# Designing an antibody Fv against a DUF3237 domain-containing protein

The target is a DUF3237 domain-containing protein from Actinomycetes.

Target sequence: MTLIETRNDVLMLVGREDFTPPRSFGGASATATHDCVAFAVGEGPVTVELTPVAAGGLQPLGEFVIEAEGLLSLRDVWNKEYDAAGVTPGLTRVAVLGDDPDAPTHVALVFSAAD

Starting Fv, with each chain numbered sequentially: VH: EVQLVESGGGLVQPGGSLRLSCAASGFTISNHIMNWVRQAPGKGLEWVGEIGIDTNTITTHYAESVKGRFTISRDDSKNSLYLQMNSLKTEDTAVYYCARDSFYSIYRPNKKNEDVPWGQGTTVTVSS VL: DIVMTQTPLSLSVTPGQPASISCKSSQSLEGFFGLNVLNWVLQKPGQSPQRLIYEASNRFSGVPDRFSGSGSGTDFTLKISRVEAEDVGVYYCMQDVNTWTFGQGTKLEIK

Predicted complex (target, then binder):
Amino acid sequence: MTLIETRNDVLMLVGREDFTPPRSFGGASATATHDCVAFAVGEGPVTVELTPVAAGGLQPLGEFVIEAEGLLSLRDVWNKEYDAAGVTPGLTRVAVLGDDPDAPTHVALVFSAAD
Amino acid sequence: EVQLVESGGGLVQPGGSLRLSCAASGFTISNHIMNWVRQAPGKGLEWVGEIGIDTNTITTHYAESVKGRFTISRDDSKNSLYLQMNSLKTEDTAVYYCARDSFYSIYRPNKKNEDVPWGQGTTVTVSS
Amino acid sequence: DIVMTQTPLSLSVTPGQPASISCKSSQSLEGFFGLNVLNWVLQKPGQSPQRLIYEASNRFSGVPDRFSGSGSGTDFTLKISRVEAEDVGVYYCMQDVNTWTFGQGTKLEIK
Repeated sequence: MTLIETRNDVLMLVGREDFTPPRSFGGASATATHDCVAFAVGEGPVTVELTPVAAGGLQPLGEFVIEAEGLLSLRDVWNKEYDAAGVTPGLTRVAVLGDDPDAPTHVALVFSAAD
Repeated sequence: EVQLVESGGGLVQPGGSLRLSCAASGFTISNHIMNWVRQAPGKGLEWVGEIGIDTNTITTHYAESVKGRFTISRDDSKNSLYLQMNSLKTEDTAVYYCARDSFYSIYRPNKKNEDVPWGQGTTVTVSS
Repeated sequence: DIVMTQTPLSLSVTPGQPASISCKSSQSLEGFFGLNVLNWVLQKPGQSPQRLIYEASNRFSGVPDRFSGSGSGTDFTLKISRVEAEDVGVYYCMQDVNTWTFGQGTKLEIK
């Protein structure tokens, strides 16, 4: 669980160093490319859990499959890393859950092996 | 309605100490990154330091010119920010301002960026 | 540390004429999604600094539309389309990537 002092309303979970960020959110508060999940957050302190264990009390904001090279890395739009989790290289499923549909201040990023 | 008011400036000898205050109204100071900025007579603006959002671990950062001598803190019950200045030098002579950091909306670009005015400043003079 | 360099440092303008101030950063101020965290601040004589522009090009509420900002990456410009007497003061660019760094300031005077 990481507490992030945000200066903007977007964070990312990336599967490799040479990732491709999404170009837009397309009307959803979370979106992904093949190696990056981007999600909206509210202003103020934001708690982010990067965990393999299902989180209770949060509503689903999106579910994605991204490619990882052994690590998932939580980053801001300046590419600063706040947390990381080891994963099996290959496809990883990421569920984004939050306490609010558009401006969450508590987010869970629940990862598991895909397929 | 939204205001920052600095106080506590004065005349101090080199090597002395002084504590500045910044009272916030219209918003909760502990929910924002807060900055101290100073301006020496006839000079430009110089960032002094910041204090992060009130979390389990409060983060501070300082300009190299003040690191080790200045400490930023806050008191949530008084909605106030402080700058403790120790081992003062003549080069620390300036008007000191507090200011709230900005928030930038990528996902919600139509959200109005709130401007919190800087306070009037408080003057610190360090001379023998 | 990100160094901010302003040119010119002093500018004397006939009322009604345009003015332009350049700000260059030692590193790109551009984040992902095209975010450029470059701000412009004005300090009028005898007053506290006031904010004019955020994110390179967005005016704060109450700032006249004769002020416009542009640029990205390392090169930014503040333009005043028609300078008025009330625009006199010192203009600072400021980066806000993680801490603040100010340019040296540009003093604008009316001739």

All structures and effects described here come from computation, and none has been measured in an experiment.

1. What does heavy-chain I106V, in CDR-H3, do to binding? Prediction: the variant binds about as well as the starting design, which remains the template, the best design so far. I106 lies against target N8, V10 and V77, while the shorter valine keeps only V10 of these. The backbone hydrogen bond to target D9 survives, and heavy-chain Y104 picks up N8, which may offset the loss.

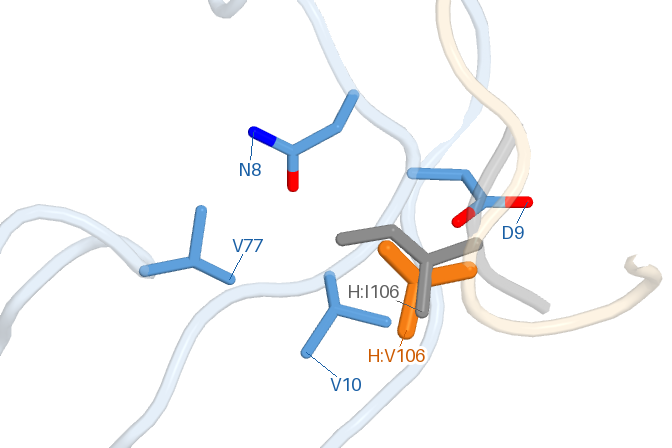
Heavy-chain I106V, with the old side chain in gray, the new one in orange, and target N8, D9, V10 and V77 in blue. Here and below, any dashes link polar atoms that lie close in one sampled model; some don't hold up in repeat predictions, and the text doesn't count them.

2. How does heavy-chain F103L fare in the same loop? Prediction: by the model, this variant is less likely to bind, so the template stays. The phenylalanine ring spreads across target T6, R7, N8, D9 and E43, whereas leucine reaches only R7 and E43. A broad, flat side chain seems to cover this stretch better than a branched one.

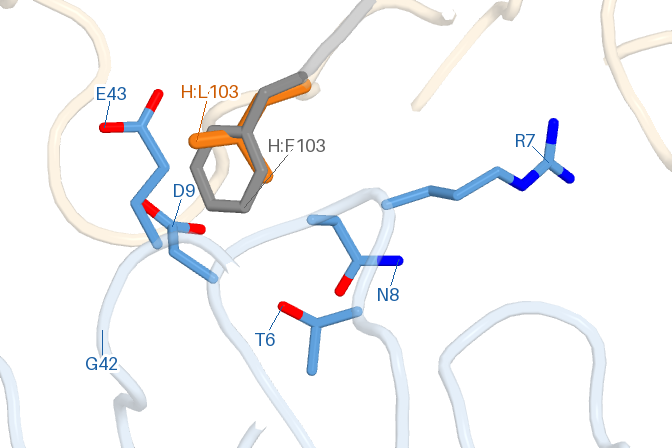
Heavy-chain F103L beside target T6 to D9, G42 and E43.

3. What follows from combining heavy-chain Y107K with light-chain E30R and N98P? Prediction: binding is far worse, and the edits are dropped. Lysine keeps contact with target F25 and A40 and hydrogen-bonds to the A28 backbone, but gives up tyrosine's packing on A28, S29 and D102 and its hydrogen bond to D102. The edited light-chain positions keep their contacts, although light-chain D96 loses its salt bridge to target R7 and heavy-chain R108 loosens from target D9 and V41. The missing ring is a plausible cause, but no edit is tested alone.

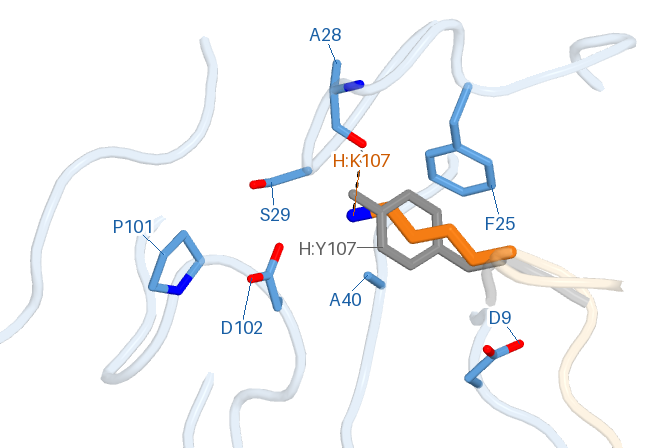
Heavy-chain Y107K among target F25, A28, S29, A40 and D102.

4. What happens with heavy-chain F103H? Prediction: there is no real change in binding, and the template is retained. Histidine still rests against target R7, N8, D9 and E43, and it hydrogen-bonds to T6 and the N8 backbone. Those bonds may make up for a smaller, more polar ring in this setting.

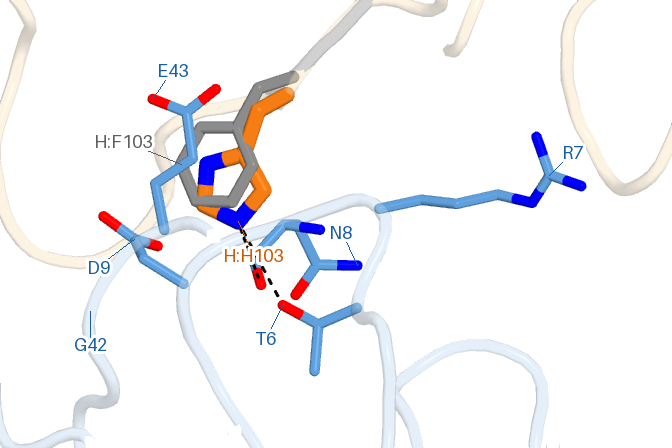
Heavy-chain F103H with target T6 to D9, G42 and E43.

5. How does the design respond to heavy-chain T55R, in CDR-H2? Prediction: the model finds it much less likely to bind, and the edit is discarded. Threonine only grazes target L3; with arginine, the Fv shifts its pose and the new side chain brushes target N79 instead. Heavy-chain I53 leaves target P45, and heavy-chain Y107 and R108 lose hydrogen bonds to target D102 and D9, respectively. The long, charged side chain may not fit the original arrangement.

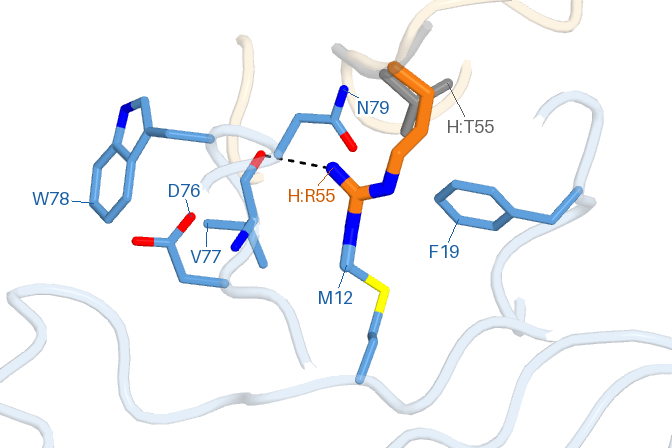
Heavy-chain T55R, with the old binder laid onto the new pose, near target M12, F19 and D76 to N79.

6. What is the effect of light-chain G31A, in CDR-L1? Prediction: the variant binds better and becomes the template. Glycine hardly reaches target V77 and W78, but alanine's methyl group settles against both, and heavy-chain Y104 gains contact with target N8. Filling a small hydrophobic gap probably helps, and alanine may also steady the loop.

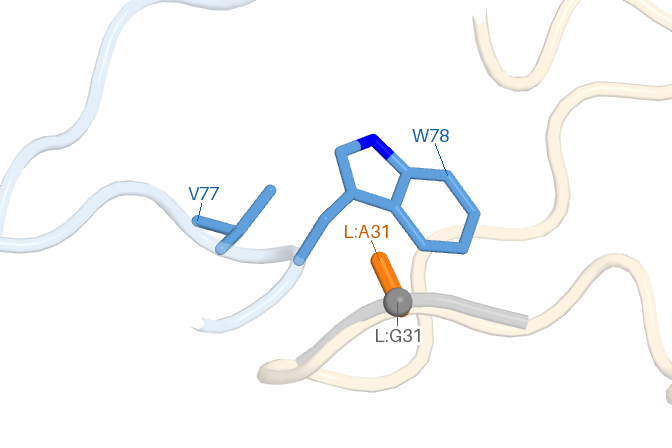
Light-chain G31A next to target V77 and W78.

7. What does heavy-chain F103H do on this new template? Prediction: here it binds worse, so phenylalanine stays. Histidine again hydrogen-bonds to target T6 and the N8 backbone, but lacks the G42 contact that phenylalanine now makes. Heavy-chain H32 loses its hydrogen bond to target E43, and heavy-chain I53 and light-chain L35 lose packing, although heavy-chain N56 gains a bond to target M1. An edit that is neutral in one design can evidently carry a cost in a close relative.

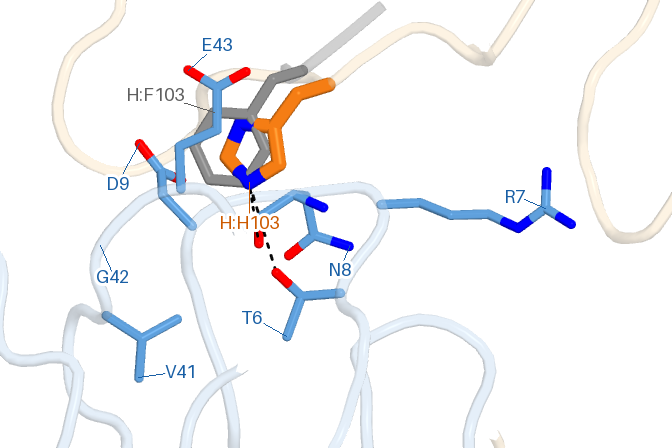
Heavy-chain F103H alongside target T6 to D9 and V41 to E43.

8. What comes of heavy-chain S102L and Y104H together with light-chain N58K? Prediction: by the model, this variant is more likely to bind, and all three edits enter the template. H104 keeps the backbone-to-backbone hydrogen bonds with target R7 and D9 and the contact with N8, but no longer leans on R7. L102 only skims R7, as serine did, and light-chain position 58 still makes no lasting contact. Heavy-chain F103 gains target T6, while light-chain L35 loses target N8 and light-chain D96 loses its salt bridge to target R7. These contacts do not explain the gain, and no single edit can be credited.

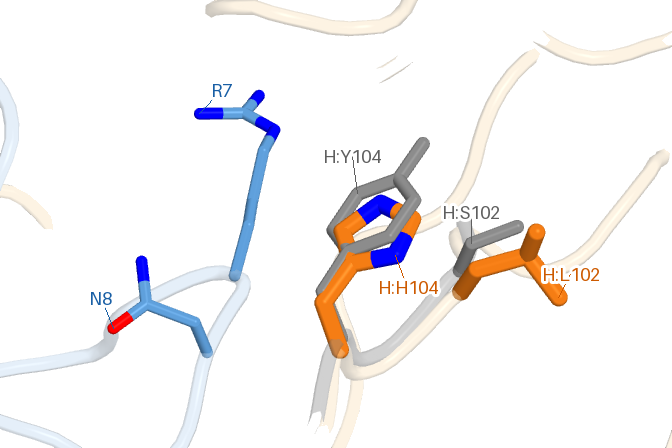
Heavy-chain Y104H and S102L near target R7 and N8.

9. Where do heavy-chain T57E and F103Y, with light-chain A31G, leave the design? Prediction: it binds worse, and the template stands. Tyrosine keeps most of phenylalanine's packing and adds hydrogen bonds to the backbone of target N8 and G42, while E57 does not engage the target. Returning to glycine gives up the snug contact with target V77 and W78. That reversal is a likely contributor, given variant 6, so tyrosine itself cannot be judged.

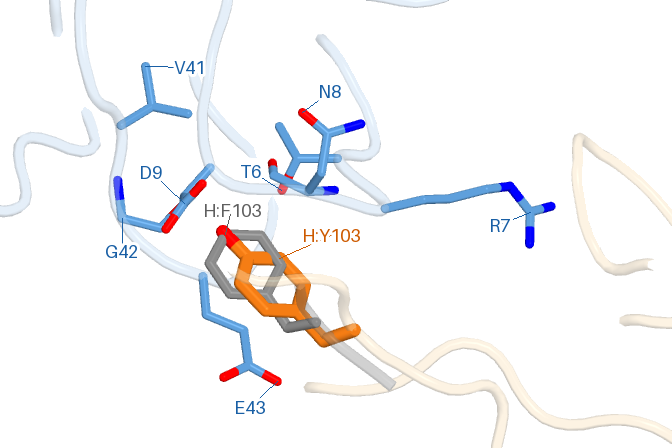
Heavy-chain F103Y beside target T6 to D9 and V41 to E43.

10. What if heavy-chain D101S and H104N are joined by light-chain T99E? Prediction: binding is about level, and the template is unchanged. Serine loses the salt bridge that D101 makes with target R7, but light-chain D96 forms one instead, perhaps compensating. N104 loses packing on target N8 yet keeps the main-chain bonds to R7 and D9, which need no ring. E99 finds no stable partner on the target.

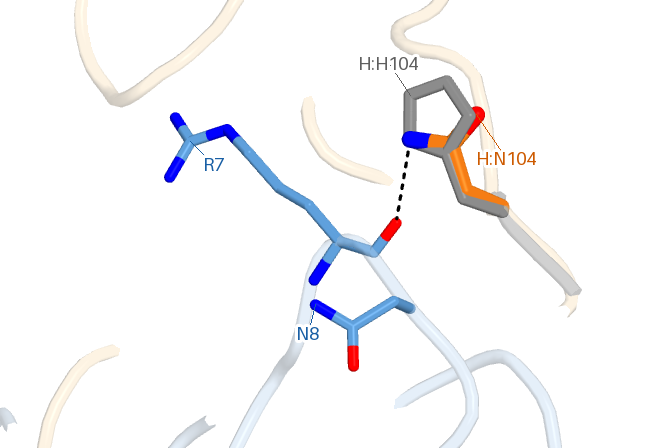
Heavy-chain H104N with target R7 and N8.

11. How does light-chain V97W, in CDR-L3, turn out? Prediction: the model makes it less likely to bind, so valine remains. Both side chains lie against target W78, and the larger one reaches no new partner. Elsewhere, heavy-chain D101 loses packing on target R7 and light-chain F33 trades target A38 for P21, while new backbone hydrogen bonds form to target L3 and E5. Tryptophan's bulk may nudge the interface, though these mixed changes give no clear cause.

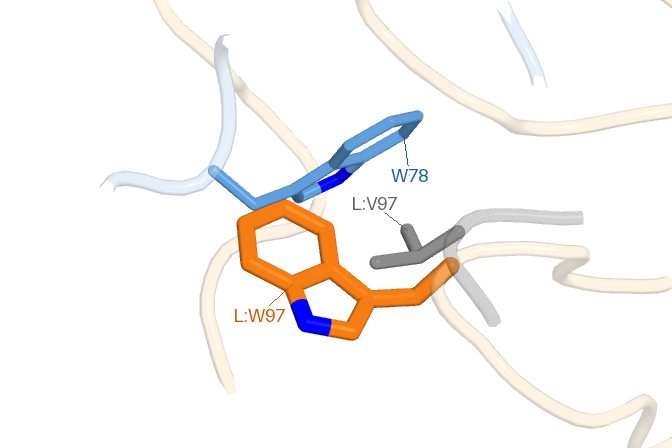
Light-chain V97W next to target W78.

12. What results from heavy-chain S105K and R108H plus light-chain T99Y? Prediction: this combination binds worse and is set aside. Histidine loses arginine's packing and salt bridge with target D102. K105 stays at the fringe of target D9, and Y99 loses threonine's faint contact with target R7. The broken salt bridge is the most visible loss, but the variant cannot separate its effect from those of the other edits.

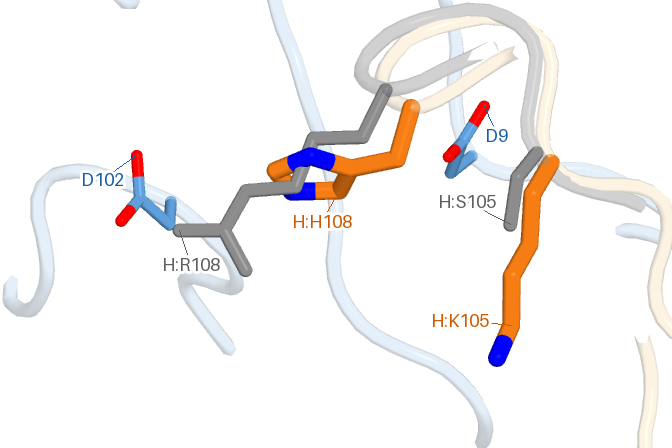
Heavy-chain R108H and S105K near target D9 and D102.

13. What does heavy-chain R108N do alone? Prediction: the variant is about as likely to bind as the template, which is kept. Asparagine also gives up the salt bridge to target D102 and merely brushes D9. That bridge therefore appears dispensable, suggesting that variant 12 suffers from its other edits or from histidine in particular.

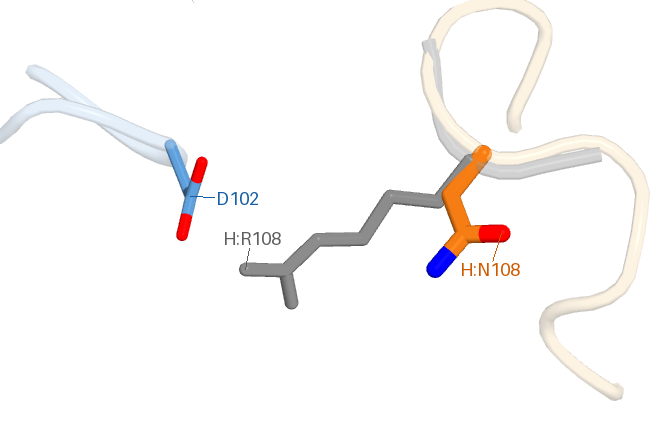
Heavy-chain R108N beside target D102.

14. How does light-chain V97I compare with the template? Prediction: binding is essentially the same, and the edit is not adopted. Isoleucine sits against target W78 just as valine does, with no other contact changing. Read with variant 11, this suggests that the site has room for an extra carbon but is less suited to a large ring.

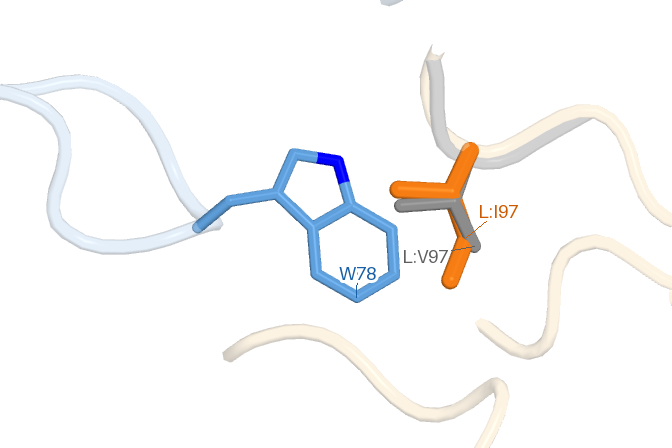
Light-chain V97I with target W78.

15. What happens when heavy-chain N31D, D54W and F103I are made together? Prediction: the variant is far less likely to bind and is rejected. The model cannot place it reliably on the target, so its contacts cannot be read. In the template, D54 forms a salt bridge with target K80, F103 covers target T6 to D9, G42 and E43, and N31 lies near target E5 and E43. Losing the bridge, losing the ring and putting an acid near other acids could each contribute.

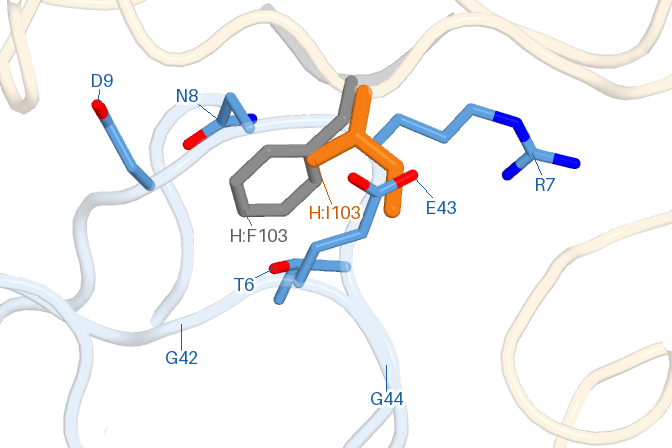
Heavy-chain F103I, with the variant laid onto the template's pose, near target T6 to D9 and G42 to G44.

The best design overall is variant 8, which carries heavy-chain S102L and Y104H and light-chain G31A and N58K. It is predicted to bind far better than the starting Fv.

Final sequence: VH: EVQLVESGGGLVQPGGSLRLSCAASGFTISNHIMNWVRQAPGKGLEWVGEIGIDTNTITTHYAESVKGRFTISRDDSKNSLYLQMNSLKTEDTAVYYCARDLFHSIYRPNKKNEDVPWGQGTTVTVSS VL: DIVMTQTPLSLSVTPGQPASISCKSSQSLEAFFGLNVLNWVLQKPGQSPQRLIYEASKRFSGVPDRFSGSGSGTDFTLKISRVEAEDVGVYYCMQDVNTWTFGQGTKLEIK

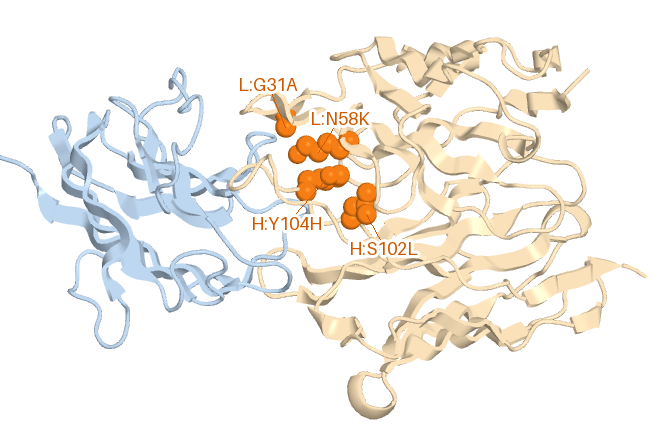
The whole final complex, with the target in pale blue, the binder in pale orange and the side chains that differ from the start as orange spheres.

The predictions favor a binder whose CDR-H3 backbone pairs with target R7 and D9 at heavy-chain 104, where tyrosine, histidine and asparagine all preserve the bonds. Around it, they favor phenylalanine at heavy-chain 103, isoleucine or valine at 106, and probably tyrosine at 107, facing target F25, A40 and D102. An acidic partner for target R7 is a feature of the better designs, although it need not be heavy-chain D101, and heavy-chain 108 does not appear to need a charge.

On the light chain, the predictions favor hydrophobic cover around target V77 and W78: alanine over glycine at 31, and valine or isoleucine at 97. Light-chain F32 and F33 also make broad contacts here, though no variant tests them. The model disfavors leucine at heavy-chain 103, and sometimes histidine, along with arginine at heavy-chain 55 and tryptophan at light-chain 97. Overall, it favors keeping the ring at heavy-chain 103 and filling small gaps with small side chains.